# Side-chain changes in a nanobody against a Chlamydiota carbonic anhydrase

The target is a carbonic anhydrase from Chlamydiota, a member of the enzyme family that interconverts carbon dioxide and bicarbonate. The site is a largely helical surface with adjoining loops, where leucines lie among charged residues.

Target sequence: MTRIFFLLFLAIASLEAAQTPGEGLKRLQKGNKRFVDEALLHPDRTEERRLSLVEAQSPYAVIVTCSDSRVVPEVIFDEGLGDLFVIRVAGNVVGPTERESVEYAVDHLGPVIVVVMGHEKCGAVEAVIEGQIRDIPEIAAFIKPSVKEAKSMKSADLLRLSTELNALKMRALLLKSSIVDKKVRAKSIAVHAAFYNQQTGVVEFLGPVQK

Starting nanobody: QVQLQESGGGLVMTGGSLRLSCAVSGRDIDDLNTAWFRQAPGKEREFVSGMITAINRGYSADSVKDRFTISRDKTKNTVYLQMNSLKPEDTAVYYCAAISWASVKLISEPDGMDYWGQGTQVTVSS

Backbone model:
């Protein structure tokens, strides 16, 4: 009659209120390390997981990234159903609809981290650099200030620099949101910019790192 | 409160060099993007050089490229402008300026800066 108490001890391990911005960052980095090392665990992808999410979601992270078919957040971070709230748009821009999507997640779903992730060889950033923007005028308008600044810097790798500056600028736009800023000031979330290096598989976080 | 204090200005002959310093108090320079601006008599304040902290990269305006280099020393919480091959047209009051590294505003835009130093005079004589 004593076997029931052992099972209840394992069921107490709830992650809801224990997650912090620092823990969220480490979880993303560990998942990315599994991707880089070809040691994927494929977590949270079962039928049971899918059914458990029918009534609600509780993603720990919000990822704003490019729509590029080579950039798949759940693969790159080795996450599954319900783990990430993902906004994908060409050039990982943060226009009004992307901002509202992030605000919705931050205000209602309890994530601890937001990441704006650019990537190597981004076609939208390259199009702005080359002036090939006729088909993407709205996206280009968000990217142009970063490309202009990068050109002033005379970098040997203009595309990478422009992509990094764009991710940083889009992060800065999110921080202008009163909803996002309130959560950052309360230290319940952190907002980062990152660069996905497709040659190594590594996601590089940009700027001063908050621990 | 953030304070910026420039030093190192003065009189120098054409072809000479100066190094300007901007001591920052009240905030860690890792939390700021910083820039140097200058204003010659009768002219608008113009961007000279800036530092983007998130990627640890400095750059300079085309008019002074290859001659002026921005740098910083975290242990002294100080930003520098190394000015080489000085010309009479470099004569101006030089200002250190800063903004949060998280700001949307470009460091090349004077209207975007939150903090300003008092300025230091640089005079390049023939």
């Amino acid at each position: 009659m004593t076997r029931i108490f052992f099972l209840l001890f394992l069921a107490i391990a709830s992650l809801e209120a224990a997650q912090t911005p620092g823990e969220g960052l480490k979880r993303l980095q560990k998942g990315n390390k599994r991707f880089v090392d070809e040691a994927l665990l494929h977590p949270d992808r079962t039928e049971e997981r899918r059914l458990s999410l029918v009534e609600a979601q509780s993603p720990y992270a919000v990822i704003v990234t490019c729509s590029d078919s080579r950039v798949v957040p759940e693969v790159i971070f080795d996450e599954g159903l319900g783990d990430l709230f993902v906004i994908r748009v060409a050039g990982n821009v943060v226009g009004p609809t992307e901002r509202e999507s992030v605000e919705y997640a931050v205000d209602h779903l309890g994530p601890v981290i937001v990441v704006v992730m650019g990537h190597e060889k981004c076609g939208a950033v390259e199009a702005v650099i080359e002036g090939q923007i006729r088909d993407i005028p709205e996206i280009a308008a968000f990217i142009k200030p970063s490309v202009k600044e990068a050109k002033s810097m005379k970098s040997a790798d203009l595309l990478r620099l422009s992509t990094e500056l764009n991710a940083l600028k889009m992060r800065a736009l999110l921080l202008k949101s009163s909803i996002v800023d309130k959560k950052v000031r309360a230290k319940s979330i952190a907002v980062h910019a990152a660069f996905y290096n497709q040659q190594t598989g590594v996601v590089e976080f940009l700027g001063p790192v908050q621990k | 409160q953030v304070q910026l204090q420039e030093s190192g200005g003065g009189l120098v002959m054409t072809g000479g060099s100066l190094r300007l310093s901007c001591a920052v108090s009240g905030r860690d320079i890792d939390d700021l993007n910083t820039a140097w601006f200058r204003q010659a008599p009768g002219k608008e304040r113009e961007f000279v050089s800036g530092m983007i902290t998130a990627i640890n990269r400095g750059y300079s305006a085309d008019s002074v490229k290859d001659r002026f280099t921005i740098s910083r020393d975290k242990t002294k919480n100080t930003v520098y402008l190394q000015m080489n091959s000085l010309k009479p047209e470099d004569t101006a009051v030089y200002y250190c300026a800063a903004i949060s590294w998280a700001s949307v505003k470009l460091i090349s835009e004077p209207d975007g800066m939150d903090y300003w130093g008092q300025g230091t005079q640089v005079t390049v004589s023939s």

Numbering is sequential along each chain rather than by an antibody scheme, and every residue numbered 145 or above belongs to the target. Initially, the binder's CDR2 meets target M153, E164 and L168, while CDR3 reaches E149 and the stretch from K169 to K176. All structures and outcomes here are computed predictions, not measurements. Each round modifies the best design so far, called the working design, and is compared with it.

## Round 1: D30S and S103G

Where D30S and S103G are made, predicted affinity slips. Binder position 30 in CDR1 only grazes target P208, and position 103 in CDR3 only grazes A172, both before and after. These contacts do not explain the loss, although glycine may make the loop floppier. Neither change is kept.

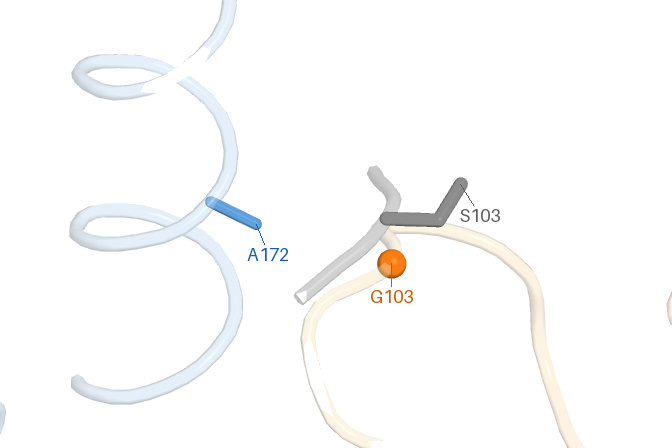
S103G beside target A172, with the old side chain in gray, the new in orange and the target in blue. Dashes in these pictures mark polar contacts in a single prediction; the description keeps to bonds found in a majority of the models.

## Round 2: A102G and L106I

After A102G and L106I, the binder is predicted to bind tighter. In CDR3, G102 brushes target R171, A172 and L175 as alanine does, and I106 rests against E149 as leucine does. A subtle improvement in loop shape is possible, but the contacts single out neither change. Both enter the working design.

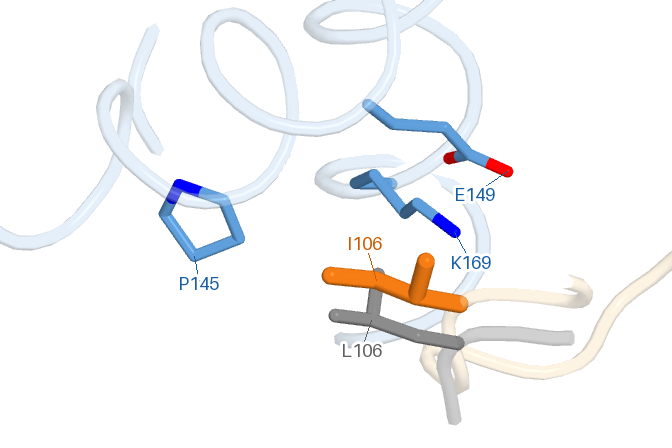
L106I with target P145, E149 and K169.

## Round 3: V104A

The model estimates that V104A leaves binding about the same. This CDR3 residue keeps its backbone hydrogen bond to target K169, while its packing moves from A172 and L173 to K169. Binder I107 gains a backbone hydrogen bond to E149, perhaps offsetting the smaller nonpolar surface. The working design retains valine.

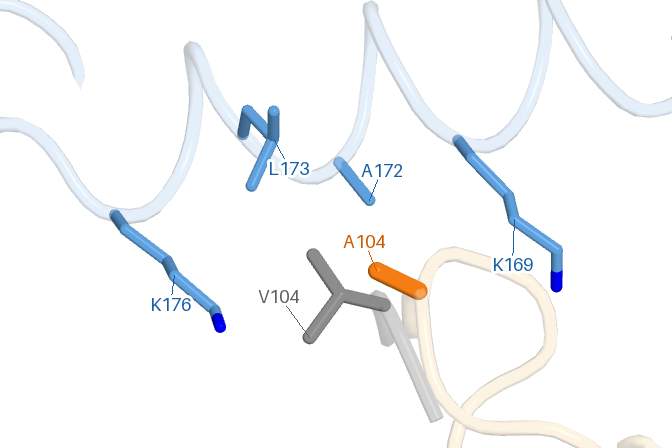
V104A with target K169, A172, L173 and K176.

## Round 4: I52T and I106F

With I52T and I106F present, the binder's hold is expected to loosen greatly. In the working design, I52 in CDR2 lies against target M153 and L165, and I106 against E149. The variant cannot be placed reliably, so its contacts are unknown. Threonine may be too polar for that hydrophobic patch, or phenylalanine too bulky beside E149. Both are discarded.

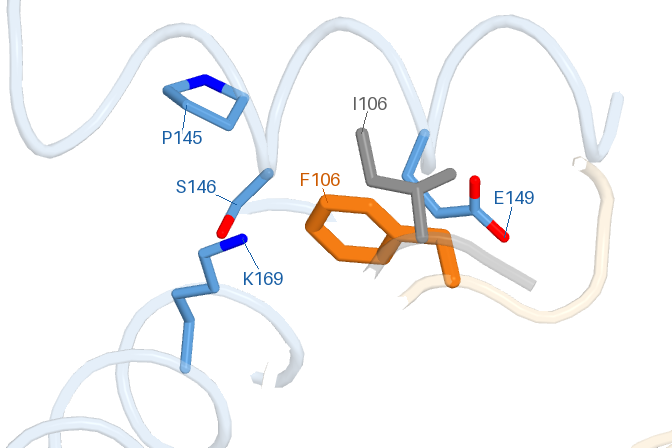
I106F with target P145, S146, E149 and K169.

## Round 5: I99A, G102N and P110L

Three CDR3 changes, I99A, G102N and P110L, leave predicted binding essentially as it is. Where glycine makes only glancing contact, the N102 amide can reach further, and the residue hydrogen-bonds to target R171 and meets L175. Binder I52 and I106 gain packing with E149 and K148 respectively, and the I107 backbone bonds to E149.

Positions 99 and 110 have no lasting target contact in either form, so any offsetting cost may lie within the loop. The working design is unchanged.

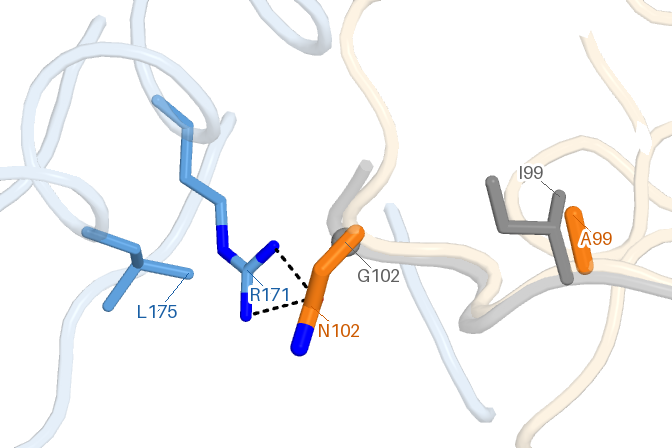
G102N and I99A, with target R171 and L175.

## Round 6: W101P, G102N and M113L

The variant carrying W101P, G102N and M113L outperforms the working design in predicted binding. Proline gives up the tryptophan's packing against target L168, R171, G207 and P208, and position 113 remains without steady contact. N102 again engages R171 and L175, I106 reaches K148, and the I107 backbone bonds to E149.

Those gains also appear in round 5 without benefit, so N102 cannot take sole credit. Proline may help by restricting CDR3 to a suitable shape. All three changes carry forward.

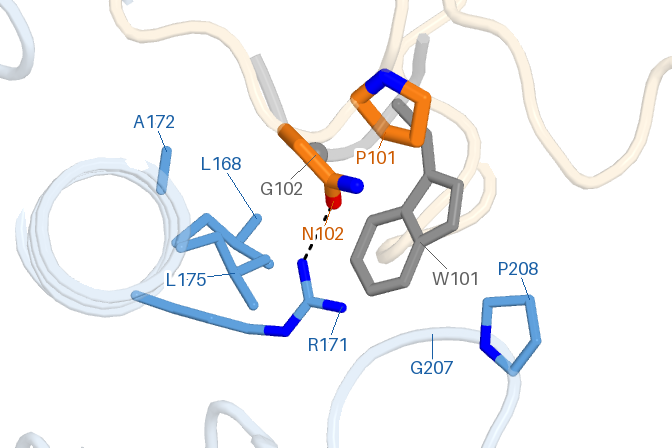
W101P and G102N with target L168, R171, A172, L175, G207 and P208.

## Round 7: R57K, I106V and I107F

Where R57K, I106V and I107F are made, computed affinity falls steeply. R57 in CDR2 lies along target M153, hydrogen-bonds to S155 and forms a salt bridge with D157, whereas lysine merely skims E164. The shorter V106 loses K148, and F107 trades the backbone bond to E149 for packing against E149 and M153.

The binder also shifts, with Y59 moving from target S152 to S155 and L161, and S108 bonding to S152. The new contacts apparently fail to repay the losses, and the set is dropped.

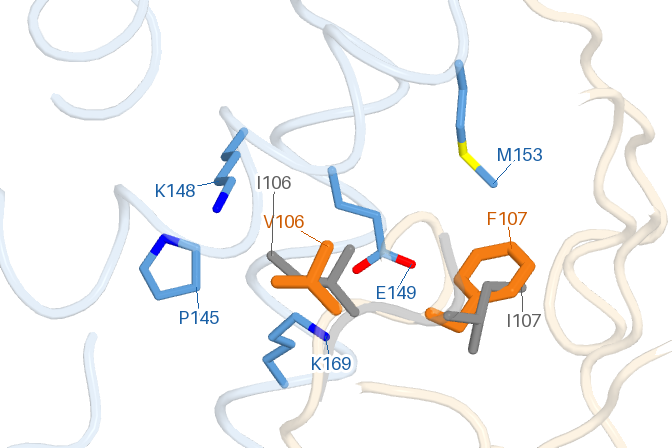
I106V and I107F with target P145, K148, E149, M153 and K169.

## Round 8: V104I and K105I

After V104I and K105I, the binder is predicted to bind far more loosely. Both original residues hydrogen-bond through their backbones to target K169. I104 touches A172 and L173 but lacks that bond, and I105 disengages. The I106 contact with K148 and the I107 bond to E149 also disappear, suggesting that this whole CDR3 segment is unseated. Neither change is retained.

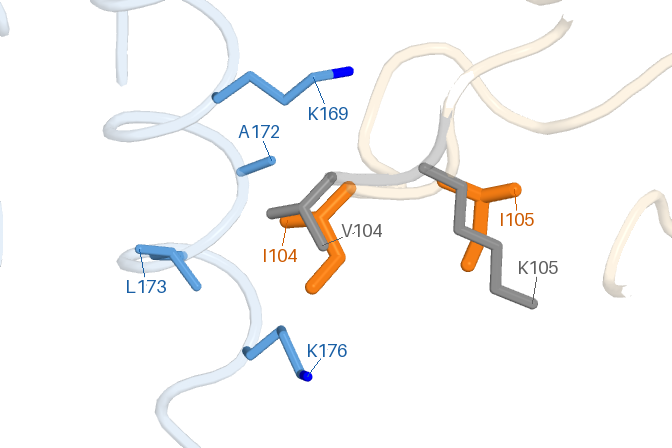
V104I and K105I with target K169, A172, L173 and K176.

## Round 9: A54F, N102G and E109S

The model estimates that A54F, N102G and E109S sharply diminish binding, and it finds no dependable arrangement for the complex. Beforehand, A54 in CDR2 sits against target L168 and bonds backbone to backbone with G207, a close approach that a phenyl ring might obstruct. The other changes remove the amide that bonds to R171 and the carboxylate that pairs with K148. Any could contribute, and none is kept.

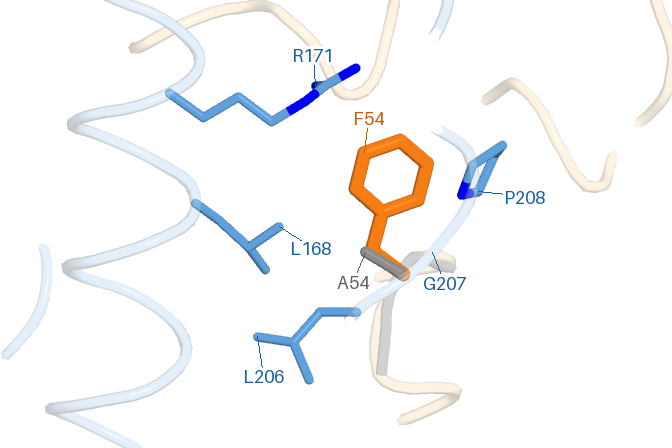
A54F with target L168, R171, L206, G207 and P208.

## Round 10: V104E and E109M

With V104E and E109M present, the modelled hold loosens. E104 preserves the backbone bond to target K169 and the contact with L173, and adds a salt bridge to K176. Neutral M109, however, forfeits the bridge to K148. Binder I52 also loses L165, R57 loses M153, and K105 loses its bond to K169. The new charge pair seems insufficient compensation, and the working design stands.

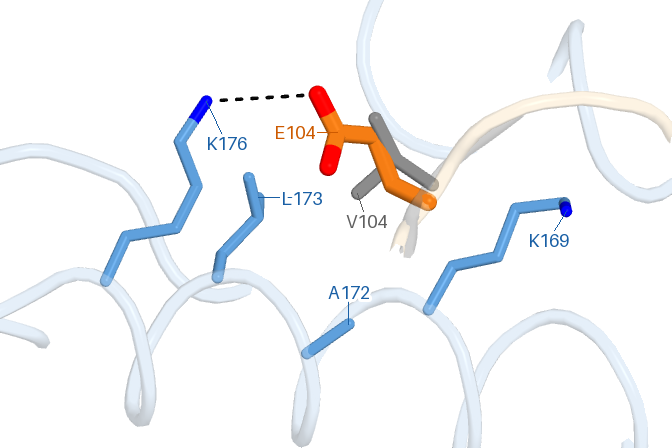
V104E with target K169, A172, L173 and K176.

## Round 11: I107R and E109Y

In CDR3, I107R and E109Y greatly weaken predicted binding. The original residues supply a backbone bond to target E149 and a salt bridge to K148, while the variant has no trustworthy placement. Removing a negative charge and adding a positive one near K148 plausibly spoils the electrostatic match. Both changes are set aside.

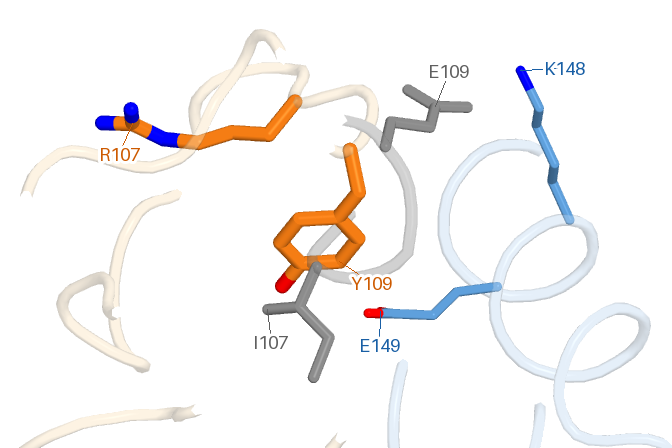
E109Y and I107R laid onto the earlier design's pose, with target K148 and E149.

## Round 12: I52N

The I52N variant falls far short of the working design in predicted binding. Isoleucine fits against target E149, M153 and L165, whereas asparagine only brushes these and L168. Binder R57, K105 and I106 also lose contacts with M153, K169 and K148 respectively. This lone change suggests that nonpolar packing at position 52 supports both CDR2 and CDR3, consistent with the threonine variant in round 4. I52 stays.

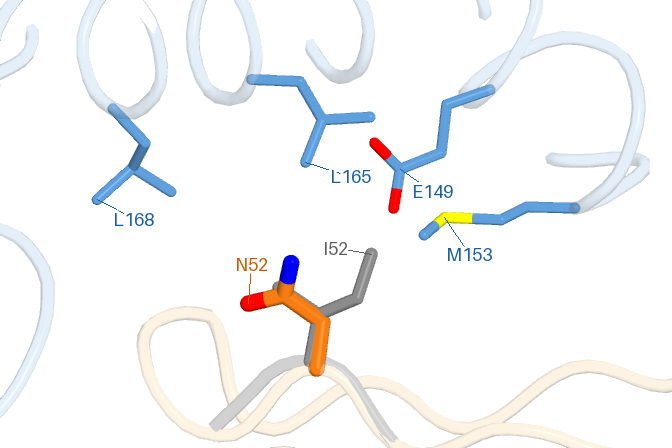
I52N with target E149, M153, L165 and L168.

## Round 13: I55E, Y59D and V104Y

Where I55E, Y59D and V104Y are made, predicted affinity drops heavily, and no credible complex emerges. In the working design, I55 contacts target E164 and L206, Y59 contacts S152 and M153, and V104 contacts K169 and L173. Glutamate may repel E164, aspartate removes an aromatic surface, and tyrosine may crowd the helix, but these effects cannot be separated. All are rejected.

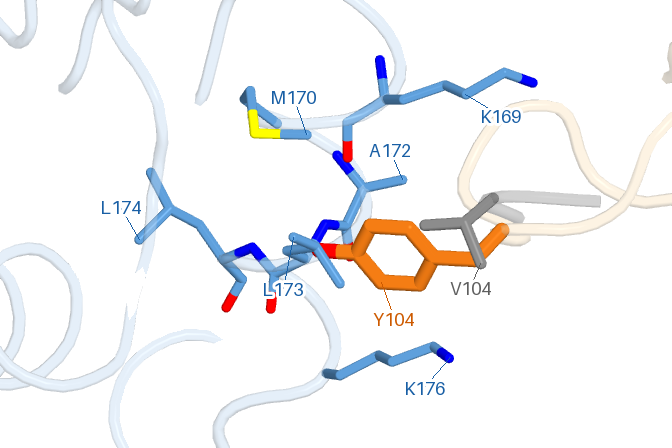
V104Y laid onto the earlier design's pose, with target residues including K169, A172, L173 and K176.

## Round 14: R57F and S108R

After R57F and S108R, the binder is expected to bind much as before. F57 exchanges arginine's polar bonds for packing across target M153, S155 and L161, and R108 turns a faint contact with S152 into a hydrogen bond. Binder A54 gains L206 and V104 gains K176, while Y59 loses S152, K105 loses K169 and I106 loses K148. The trades appear to balance, and neither change is adopted.

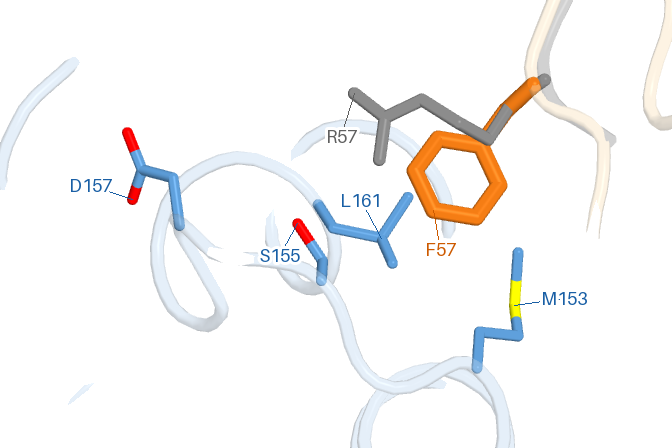
R57F with target M153, S155, D157 and L161.

## Round 15: I55L

The model estimates that I55L boosts binding greatly. Leucine keeps this CDR2 position's contacts with target E164 and L206 and adds L168, probably because branching further from the backbone suits the hydrophobic surface better.

Nearby, binder R57 leaves M153 and forms a salt bridge with E164, despite approaching the positive R160, and framework F47 gains M153. Y59 loses S152 and V104 loses its backbone bond to K169. The benefit may come partly from this wider adjustment. L55 joins the working design.

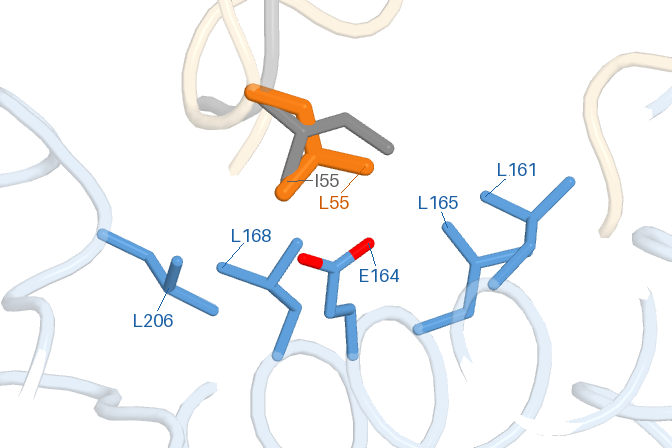
I55L with target L161, E164, L165, L168 and L206.

## Round 16: L55E and N102E

With L55E and N102E present, the predicted hold loosens severely, leaving the binder's position uncertain. Glutamate replaces a leucine lying against target E164, L168 and L206, and an asparagine engaging R171 and L175. E102 could in principle pair with R171, but E55 would put charge among leucines and beside another acid. That makes E55 the likelier cause, although it is never tested alone. Neither is kept.

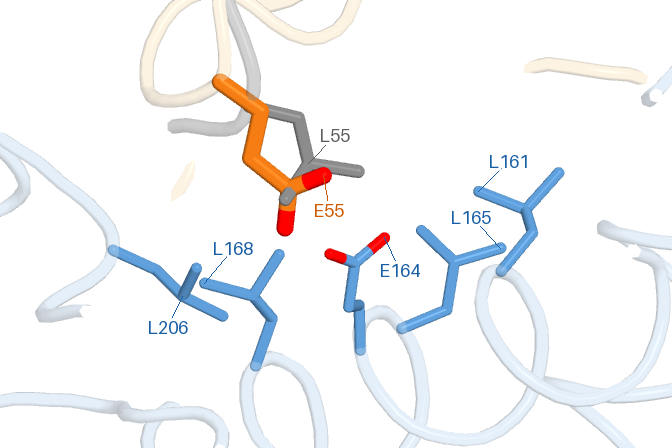
L55E laid onto the earlier design's pose, with target L161, E164, L165, L168 and L206.

## The combined changes: I55L, W101P, A102N, L106I and M113L

The best design overall comes from round 15 and inherits the changes of rounds 2 and 6, with position 102 passing through glycine to asparagine. Its interface is modelled with confidence, and its predicted binding is far better than that of the start.

Final sequence: QVQLQESGGGLVMTGGSLRLSCAVSGRDIDDLNTAWFRQAPGKEREFVSGMITALNRGYSADSVKDRFTISRDKTKNTVYLQMNSLKPEDTAVYYCAAISPNSVKIISEPDGLDYWGQGTQVTVSS

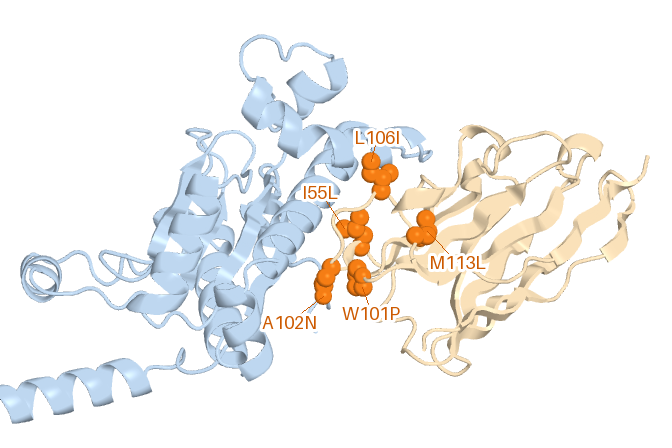
The final complex, with the target in pale blue, the binder in pale orange and side chains that differ from the start as orange spheres.

## What the target asks of a binder

In CDR2, the predictions favor well-fitted aliphatic side chains: isoleucine at 52 against target M153 and L165, and leucine at 55 against E164, L168 and L206. Single changes support both. Combined changes more tentatively favor a small residue at 54, beside G207, and an aromatic one at 59. Framework F47, S60 and D62 complete this side at M153 and K154.

In CDR3, the predictions favor a loop whose backbone bonds to target K169 and E149, with valine or alanine at 104, isoleucine at 106 and 107, and an acid at 109 facing K148. Asparagine at 102 engages R171 and is favored in company with P101 and L113.

The predictions argue against a polar residue at 52 and, less cleanly, against an acid at 55, added bulk at 54, 104 or 106, and loss of the charge at 109. Extra contacts alone do not ensure a gain, and the favored designs preserve the hydrophobic CDR2 contacts while keeping CDR3 seated along the target's helices.